# A minibinder for an Alteromonadaceae HTH domain-containing protein

The target was an HTH domain-containing protein from Alteromonadaceae.

Target sequence: MKKVISTSVVKSAGDRVIRCFLLETLIPRYPKYKTVAQLQEELITHGFECSKKTIYRDMDLLSCFKPIVCAEETHPRGYSMYTD

Starting binder: NEKEEEKEERRIMLKIMLEHLKSLLKSVGFSEKDVDDIIDFMIENADDPEKFKKKFKKIFKELKKKKGKEISDEAIDFLLEFFEVLIELIKNQ

Here is the predicted structure of the unmutated complex.
Amino acid sequence: MKKVISTSVVKSAGDRVIRCFLLETLIPRYPKYKTVAQLQEELITHGFECSKKTIYRDMDLLSCFKPIVCAEETHPRGYSMYTD
Amino acid sequence: NEKEEEKEERRIMLKIMLEHLKSLLKSVGFSEKDVDDIIDFMIENADDPEKFKKKFKKIFKELKKKKGKEISDEAIDFLLEFFEVLIELIKNQ
Repeated sequence: MKKVISTSVVKSAGDRVIRCFLLETLIPRYPKYKTVAQLQEELITHGFECSKKTIYRDMDLLSCFKPIVCAEETHPRGYSMYTD
Repeated sequence: NEKEEEKEERRIMLKIMLEHLKSLLKSVGFSEKDVDDIIDFMIENADDPEKFKKKFKKIFKELKKKKGKEISDEAIDFLLEFFEVLIELIKNQ
């Protein structure tokens, strides 16, 4: 979501819905990965201050709709959007 | 002016969010025709969101039974929240 779209419009439209939409766009495509800490930092730059616990819950929810994978071989764990 | 800028931002947000909702509905198994019908019904009933939500829950129940898909209760709750966001944006147009 661009900075030009104001934070007041975003907040009036429902925080979880908008946060999850933004989070989905921030998750890189396989084979690139981002950690929850990296995703948290990016959400902050877009005006969404939330805990890592919240982001873990968002990732679980998004997994119902999207093919999100967690890296088994990296530490800290990274997340990626798996497309064929 | 500020009012016109806010109206334009809401219109852009509505368009983006609507396309995203359509994508989410397809991902859980709705056909393109079903998605179009659901969105039309949502728009037609924006002034009575409880009527829309009741109908959508029935439609979703039929999808689960027909497709044999396990779709979590969290997914349906999120979709209902998404519909509420869109209904609010429509009502503020």

All the structures and binding effects here were inferred by computation, not observed in an experiment.

## Helix 4 and its neighbours

We began with S27E+E81G+F82K, and once these replacements were introduced, the design became a far weaker binder in the prediction. In the starting design, our reference, binder S27 had rested on target F65, binder E81 had formed a salt bridge with target R16, and binder F82 had lain against target V17. The variant could not be placed on the target with confidence. Putting charges beside two hydrophobic residues while removing a salt bridge was a plausible cause, though we could not divide the blame.

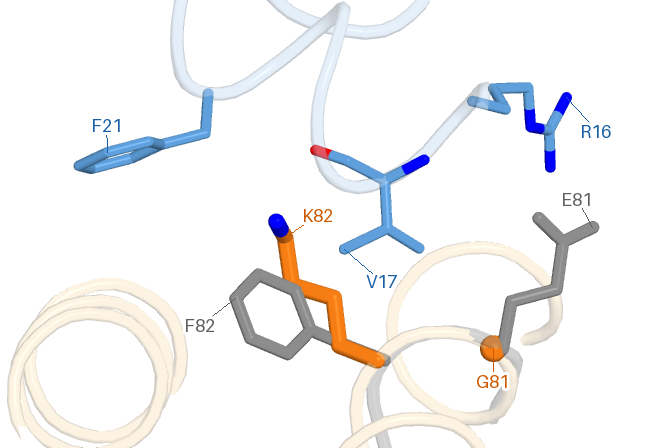
E81G+F82K near target R16, V17 and F21, with the variant overlaid on the earlier design's pose, old side chains in gray, new ones in orange and target residues in blue. Throughout, dashed lines are the polar contacts of just the one model drawn; some don't hold up in repeat predictions, and the text doesn't count them.

In step two, the I16A+A75Q variant, modelled with the target, seemed no different as a binder. Shortening binder I16 to alanine left it only grazing target F21. Binder Q75, meanwhile, kept the alanine's contacts with target C64 and F65 and added a hydrogen bond to the C64 backbone. Perhaps a loss offset a gain, or perhaps neither mattered much. The reference stayed.

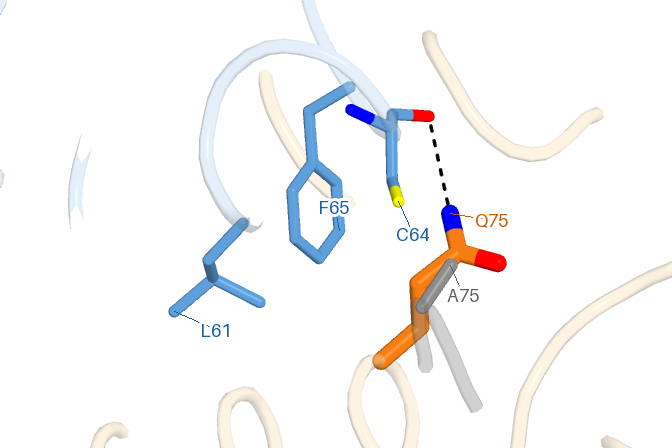
A75Q beside target L61, C64 and F65.

Next came F82Y, which, swapped into the reference, boosted predicted binding. Both rings lay against target V17, so the contacts did not explain the gain. Tyrosine keeps the aromatic surface and adds a hydroxyl, which might have suited a partly exposed site, but no new hydrogen bond to the target appeared. This design became the reference.

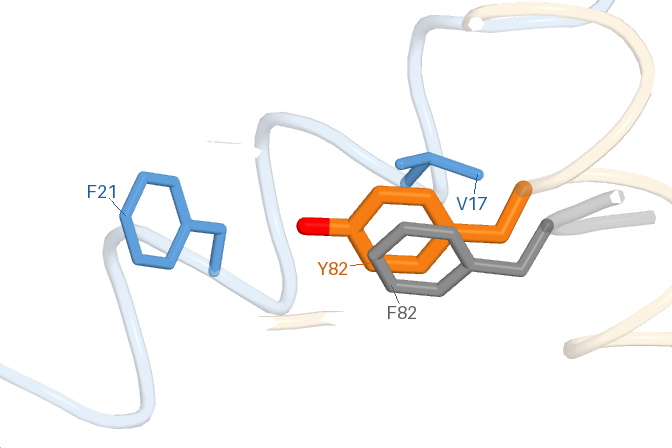
F82Y with target V17 and F21.

Under I16A+E74D, our fourth step, computed affinity went up. Binder E74 had been resting on target L61 in the reference; the shorter aspartate did so too, and also formed a salt bridge with target R16. Binder A16 still met target F21, while binder M17 gained contact with that ring and binder M13 with target I18. The smaller residue may have let helix 1 settle closer, or the charge pair may have helped. We could not separate the two, and both replacements were carried forward.

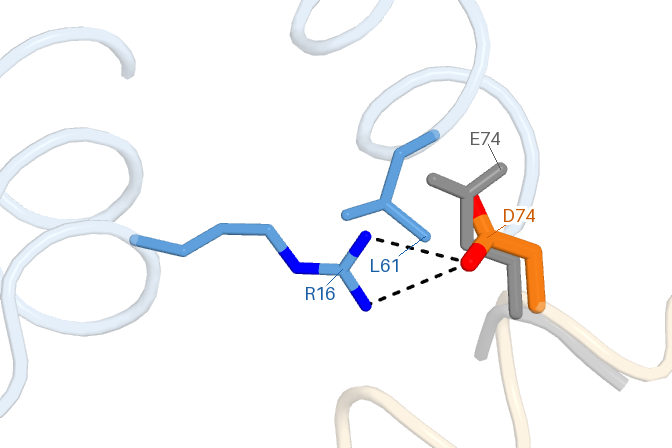
E74D with target R16 and L61.

For A75Q alone, the predicted outcome was no change in affinity. As before, the binder's glutamine lay against target C64 and F65 and reached the C64 backbone with a hydrogen bond. An amide gives up bonds to water when it makes such a contact, which may be why the net effect was so small. The reference kept its alanine.

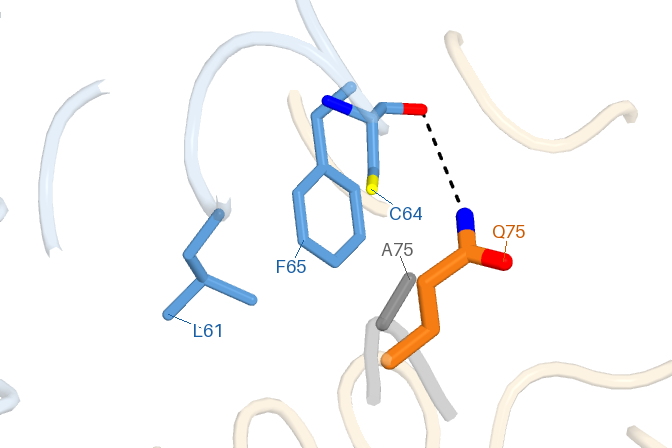
A75Q among target L61, C64 and F65.

## Along helix 1 and across to position 74

Once M13L+H20S+D74R was introduced in step six, the design was predicted to bind neither more tightly nor more weakly. Binder M13 had touched target V10 and I18, whereas leucine met target I5 and F21. Binder S20 preserved the histidine's contact with target F21 and its hydrogen bond to target E24, though with less packing against that glutamate.

Binder R74 stayed on target L61 but changed salt-bridge partners, from target R16 to D60. Nearby, binder F78 lost contact with target R16, and binder V85 picked up target I18. These exchanges apparently balanced out, and none of the replacements was kept.

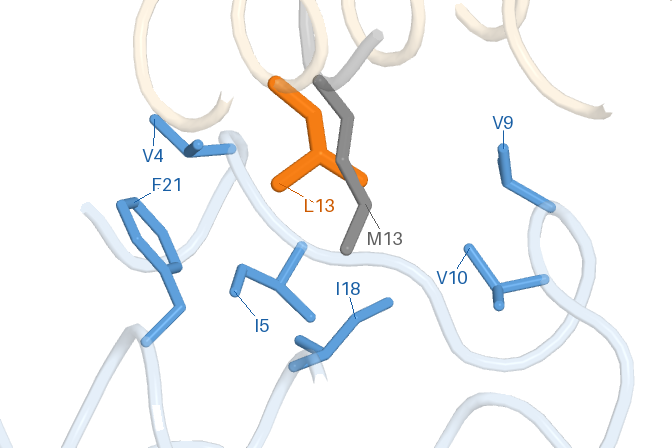
M13L with target V4, I5, V9, V10, I18 and F21.

The R10I variant, modelled in the complex, looked much like the reference in binding strength. Binder R10 had only brushed target V9, while isoleucine sat properly against it, and binder V85 gained contact with target A13. The hydrophobic pairing made chemical sense, but this end of helix 1 seemed to contribute little. The arginine stayed.

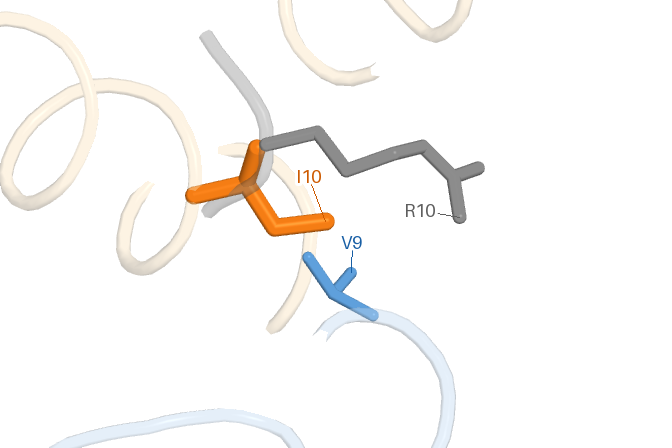
R10I beside target V9.

Placed into the reference, S27T impaired predicted binding. Binder S27 had both nestled against target F65 and hydrogen-bonded to its backbone. Threonine lost that bond and hardly reached the residue, while binder M13 shifted from target I18 to F21. Although threonine also carries a hydroxyl, its extra methyl group may have prevented the close approach that serine allowed. We kept serine.

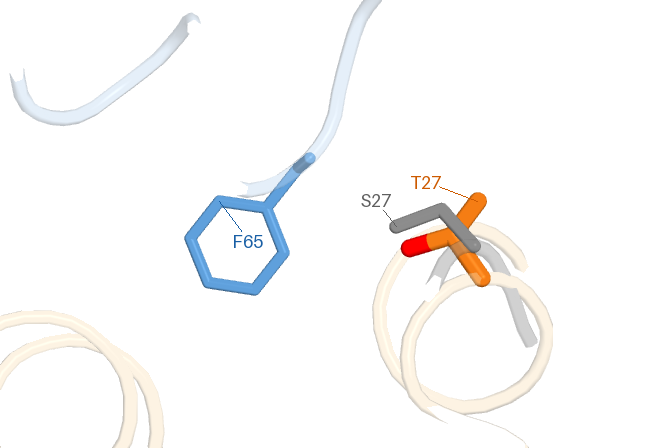
S27T next to target F65.

Under D74R by itself, step nine, expected affinity held steady. The binder's aspartate had paired with target R16 and touched L61. Arginine gave up both for a salt bridge with target D60, and binder F78 again lost contact with target R16. With a partner of each sign within reach, this position could apparently accept either charge. The reference was unchanged.

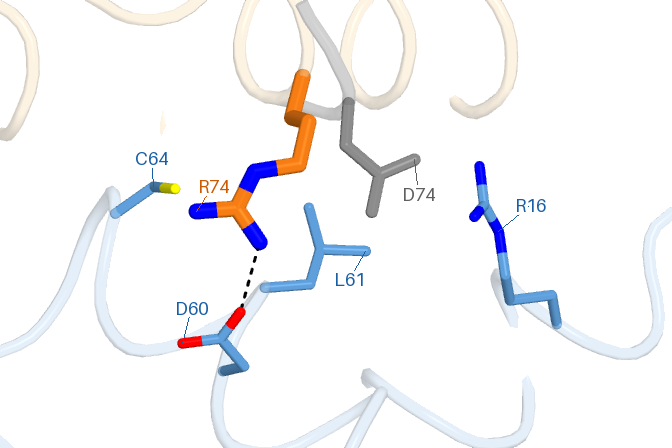
D74R with target R16, D60, L61 and C64.

For L24M, the prediction was a loss of affinity. Binder residue 24 lay against target F65 both before and after, so the contacts alone did not account for it. Possibly the branched leucine filled the space beside the ring better than a slender, flexible methionine could. Leucine remained.

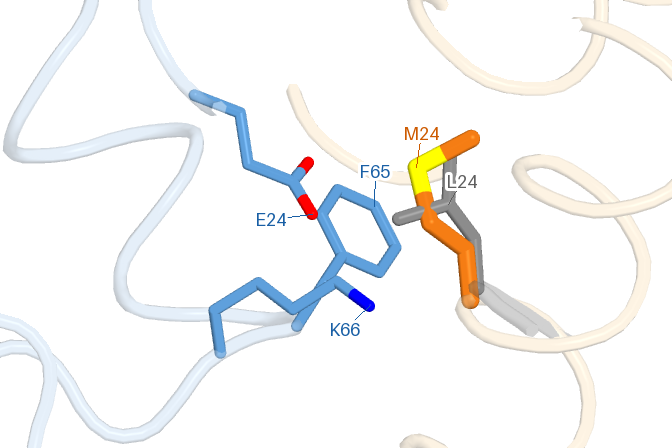
L24M near target E24, F65 and K66.

With A16Q in place, the modelled design was neither a tighter nor a weaker binder. Glutamine leaned on target F21 as the binder's alanine had, and farther away binder L89 gained contact with target V9. Position 16 therefore seemed to have room for a longer, polar side chain, without any reward for it. Alanine stayed in the reference.

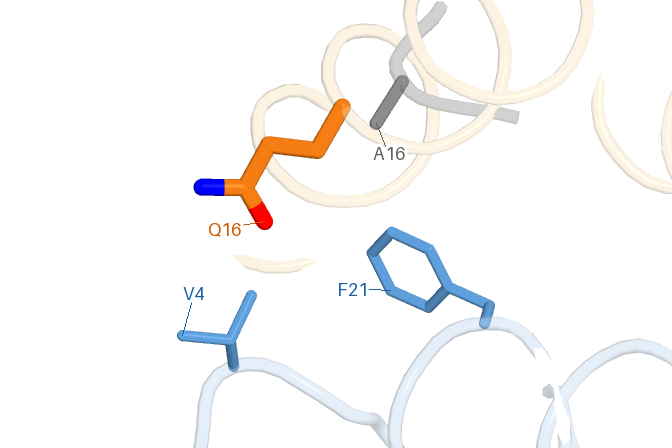
A16Q with target V4 and F21.

In step twelve, the E9F variant came out of the modelling as seemingly no different in affinity. Binder E9 had made only glancing contact with target K3 and S6. Phenylalanine settled against target I5, but binder M13 lost touch with target I18. As with R10I, adding a hydrophobic contact near the target's N-terminus brought no apparent benefit, and the replacement was not kept.

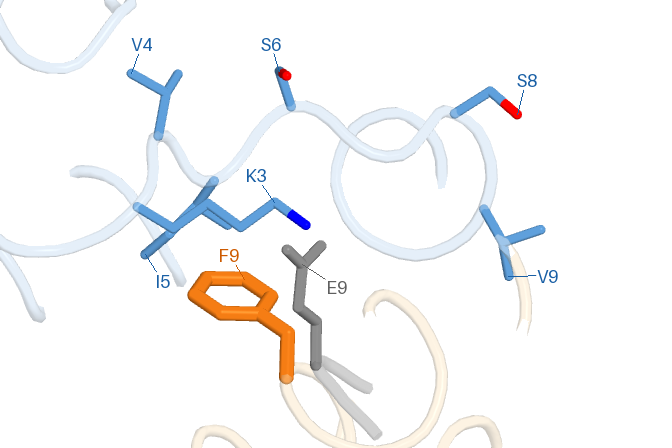
E9F with target K3, V4, I5, S6, S8 and V9.

## Around target F65 and the rest of the hydrophobic surface

Brought into the reference together, F60V+D74R+A75Q strengthened predicted binding. Binder R74 traded the aspartate's salt bridge with target R16 for one with D60, and lay along both D60 and L61. Binder Q75 added its hydrogen bond to the target C64 backbone while still touching C64 and F65. Binder position 60, in helix 3, had no lasting contact with the target as either phenylalanine or valine.

Now, D74R and A75Q had each made no appreciable difference alone. They may have worked better as a pair, or F60V may have adjusted the binder's own packing; it was never tried separately. All three passed into the new reference.

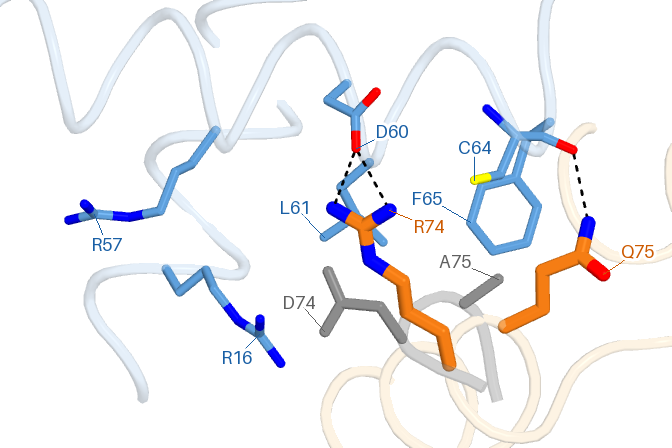
D74R+A75Q with target R16, R57, D60, L61, C64 and F65.

Under E9D+S27Y+Y82W, computed affinity fell sharply. Binder D9 lost the glutamate's contact with target K3 and only skimmed V4. Binder Y27 touched target C64 and F65 but lacked serine's backbone hydrogen bond. Binder W82 spread from target V17 onto F21, while binder A16 lost its contact with F21. The larger rings reached more of the target, but may have disturbed the fit of the helices. The missing bond echoed S27T, though no single replacement could be blamed. The reference stood.

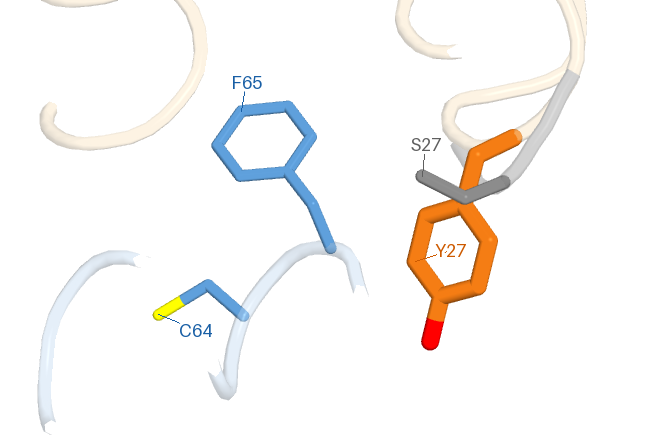
S27Y beside target C64 and F65.

For R10I+M13L, the calculation indicated no change in affinity. Binder I10 again turned a slight touch on target V9 into real packing. Binder L13 kept the methionine's contact with target I5 and added F21. Once more, extra hydrophobic contact from this stretch of helix 1 seemed to earn nothing, and neither replacement was adopted.

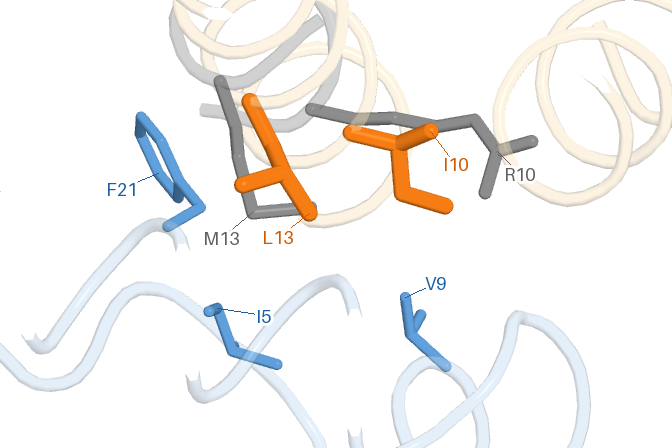
R10I+M13L with target I5, V9 and F21.

Once M17A+L79E+Y82R was introduced, the design was expected to be a much weaker binder. In the reference, binder M17 had covered target I18 and F21, binder L79 had met target F65, and binder Y82 had rested on target V17. The variant had no reliable bound arrangement. Trimming one hydrophobic side chain and making two other positions charged probably undermined the nonpolar centre of the interface, recalling step one. We stayed with the reference.

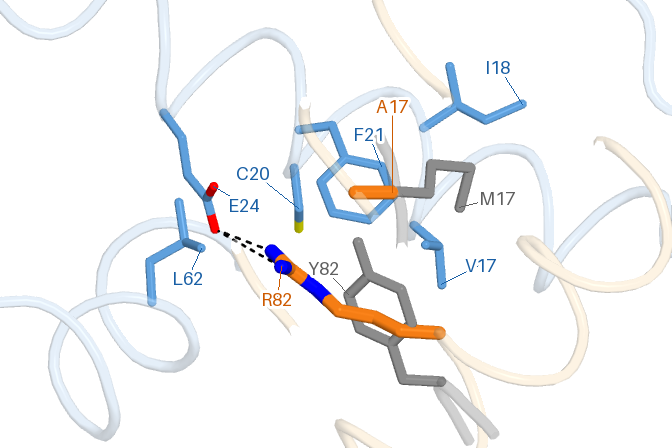
M17A+Y82R with target V17, I18, C20, F21, E24 and L62.

The E9D+L24A+R74H variant, modelled against the target, appeared to bind far more weakly. Binder D9 scarcely reached target K3, which the glutamate had lain against. Binder A24 still touched target F65, but with much less side chain to offer than leucine. Binder H74 kept target L61 and lost D60, salt bridge included, as might be expected of a shorter, largely uncharged residue. Any of these could have contributed, and the reference was retained.

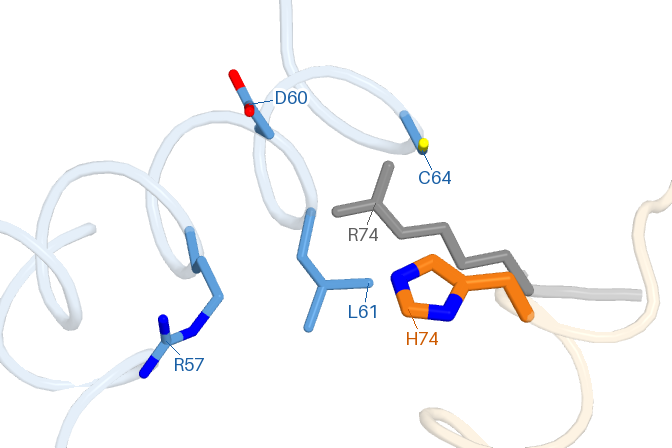
R74H with target R57, D60, L61 and C64.

## The interface as a whole

The best design was the one from step thirteen, which differed from the start by I16A+F60V+E74R+A75Q+F82Y. It was predicted to bind far better than the starting design, and its interface was modelled with confidence.

Final binder: NEKEEEKEERRIMLKAMLEHLKSLLKSVGFSEKDVDDIIDFMIENADDPEKFKKKFKKIVKELKKKKGKEISDRQIDFLLEYFEVLIELIKNQ

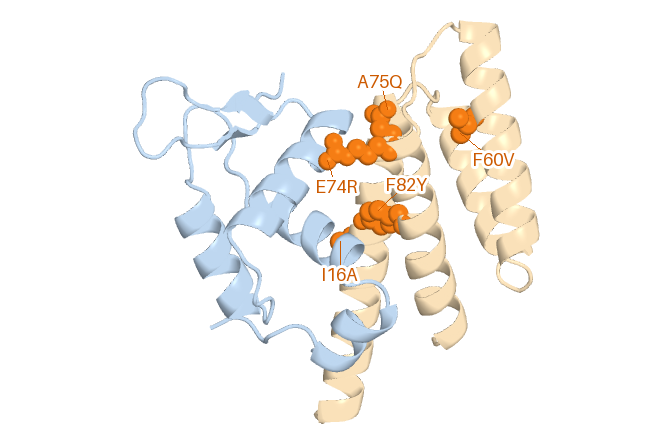
The whole final complex, with the target in pale blue, the binder in pale orange and the side chains that differ from the start as orange spheres.

So what did this target want? The predictions favored hydrophobic cover for two patches. On target V17, I18 and F21, that came from binder M17, Y82 and V85, with alanine sufficient at binder position 16. Tyrosine was preferred to phenylalanine at 82. Around target F65, it came from binder L24, V28 and L79, with leucine preferred to methionine at 24. Binder F78 spanned both patches, although it was never varied.

Around that centre, the favored design placed polar side chains. A small serine at binder position 27 reached the target F65 backbone. Binder H20, S23 and E81 paired with target E24, K66 and R16, respectively. Position 74 accepted either charge, pairing with target R16 or D60, and arginine there with glutamine at 75 was favored only in the combination that included F60V.

The predictions gave no reward for extra hydrophobic contact at binder positions 9, 10 and 13. They argued against enlarging S27 or replacing L24, and against combinations that put charges or undersized residues on the hydrophobic patches.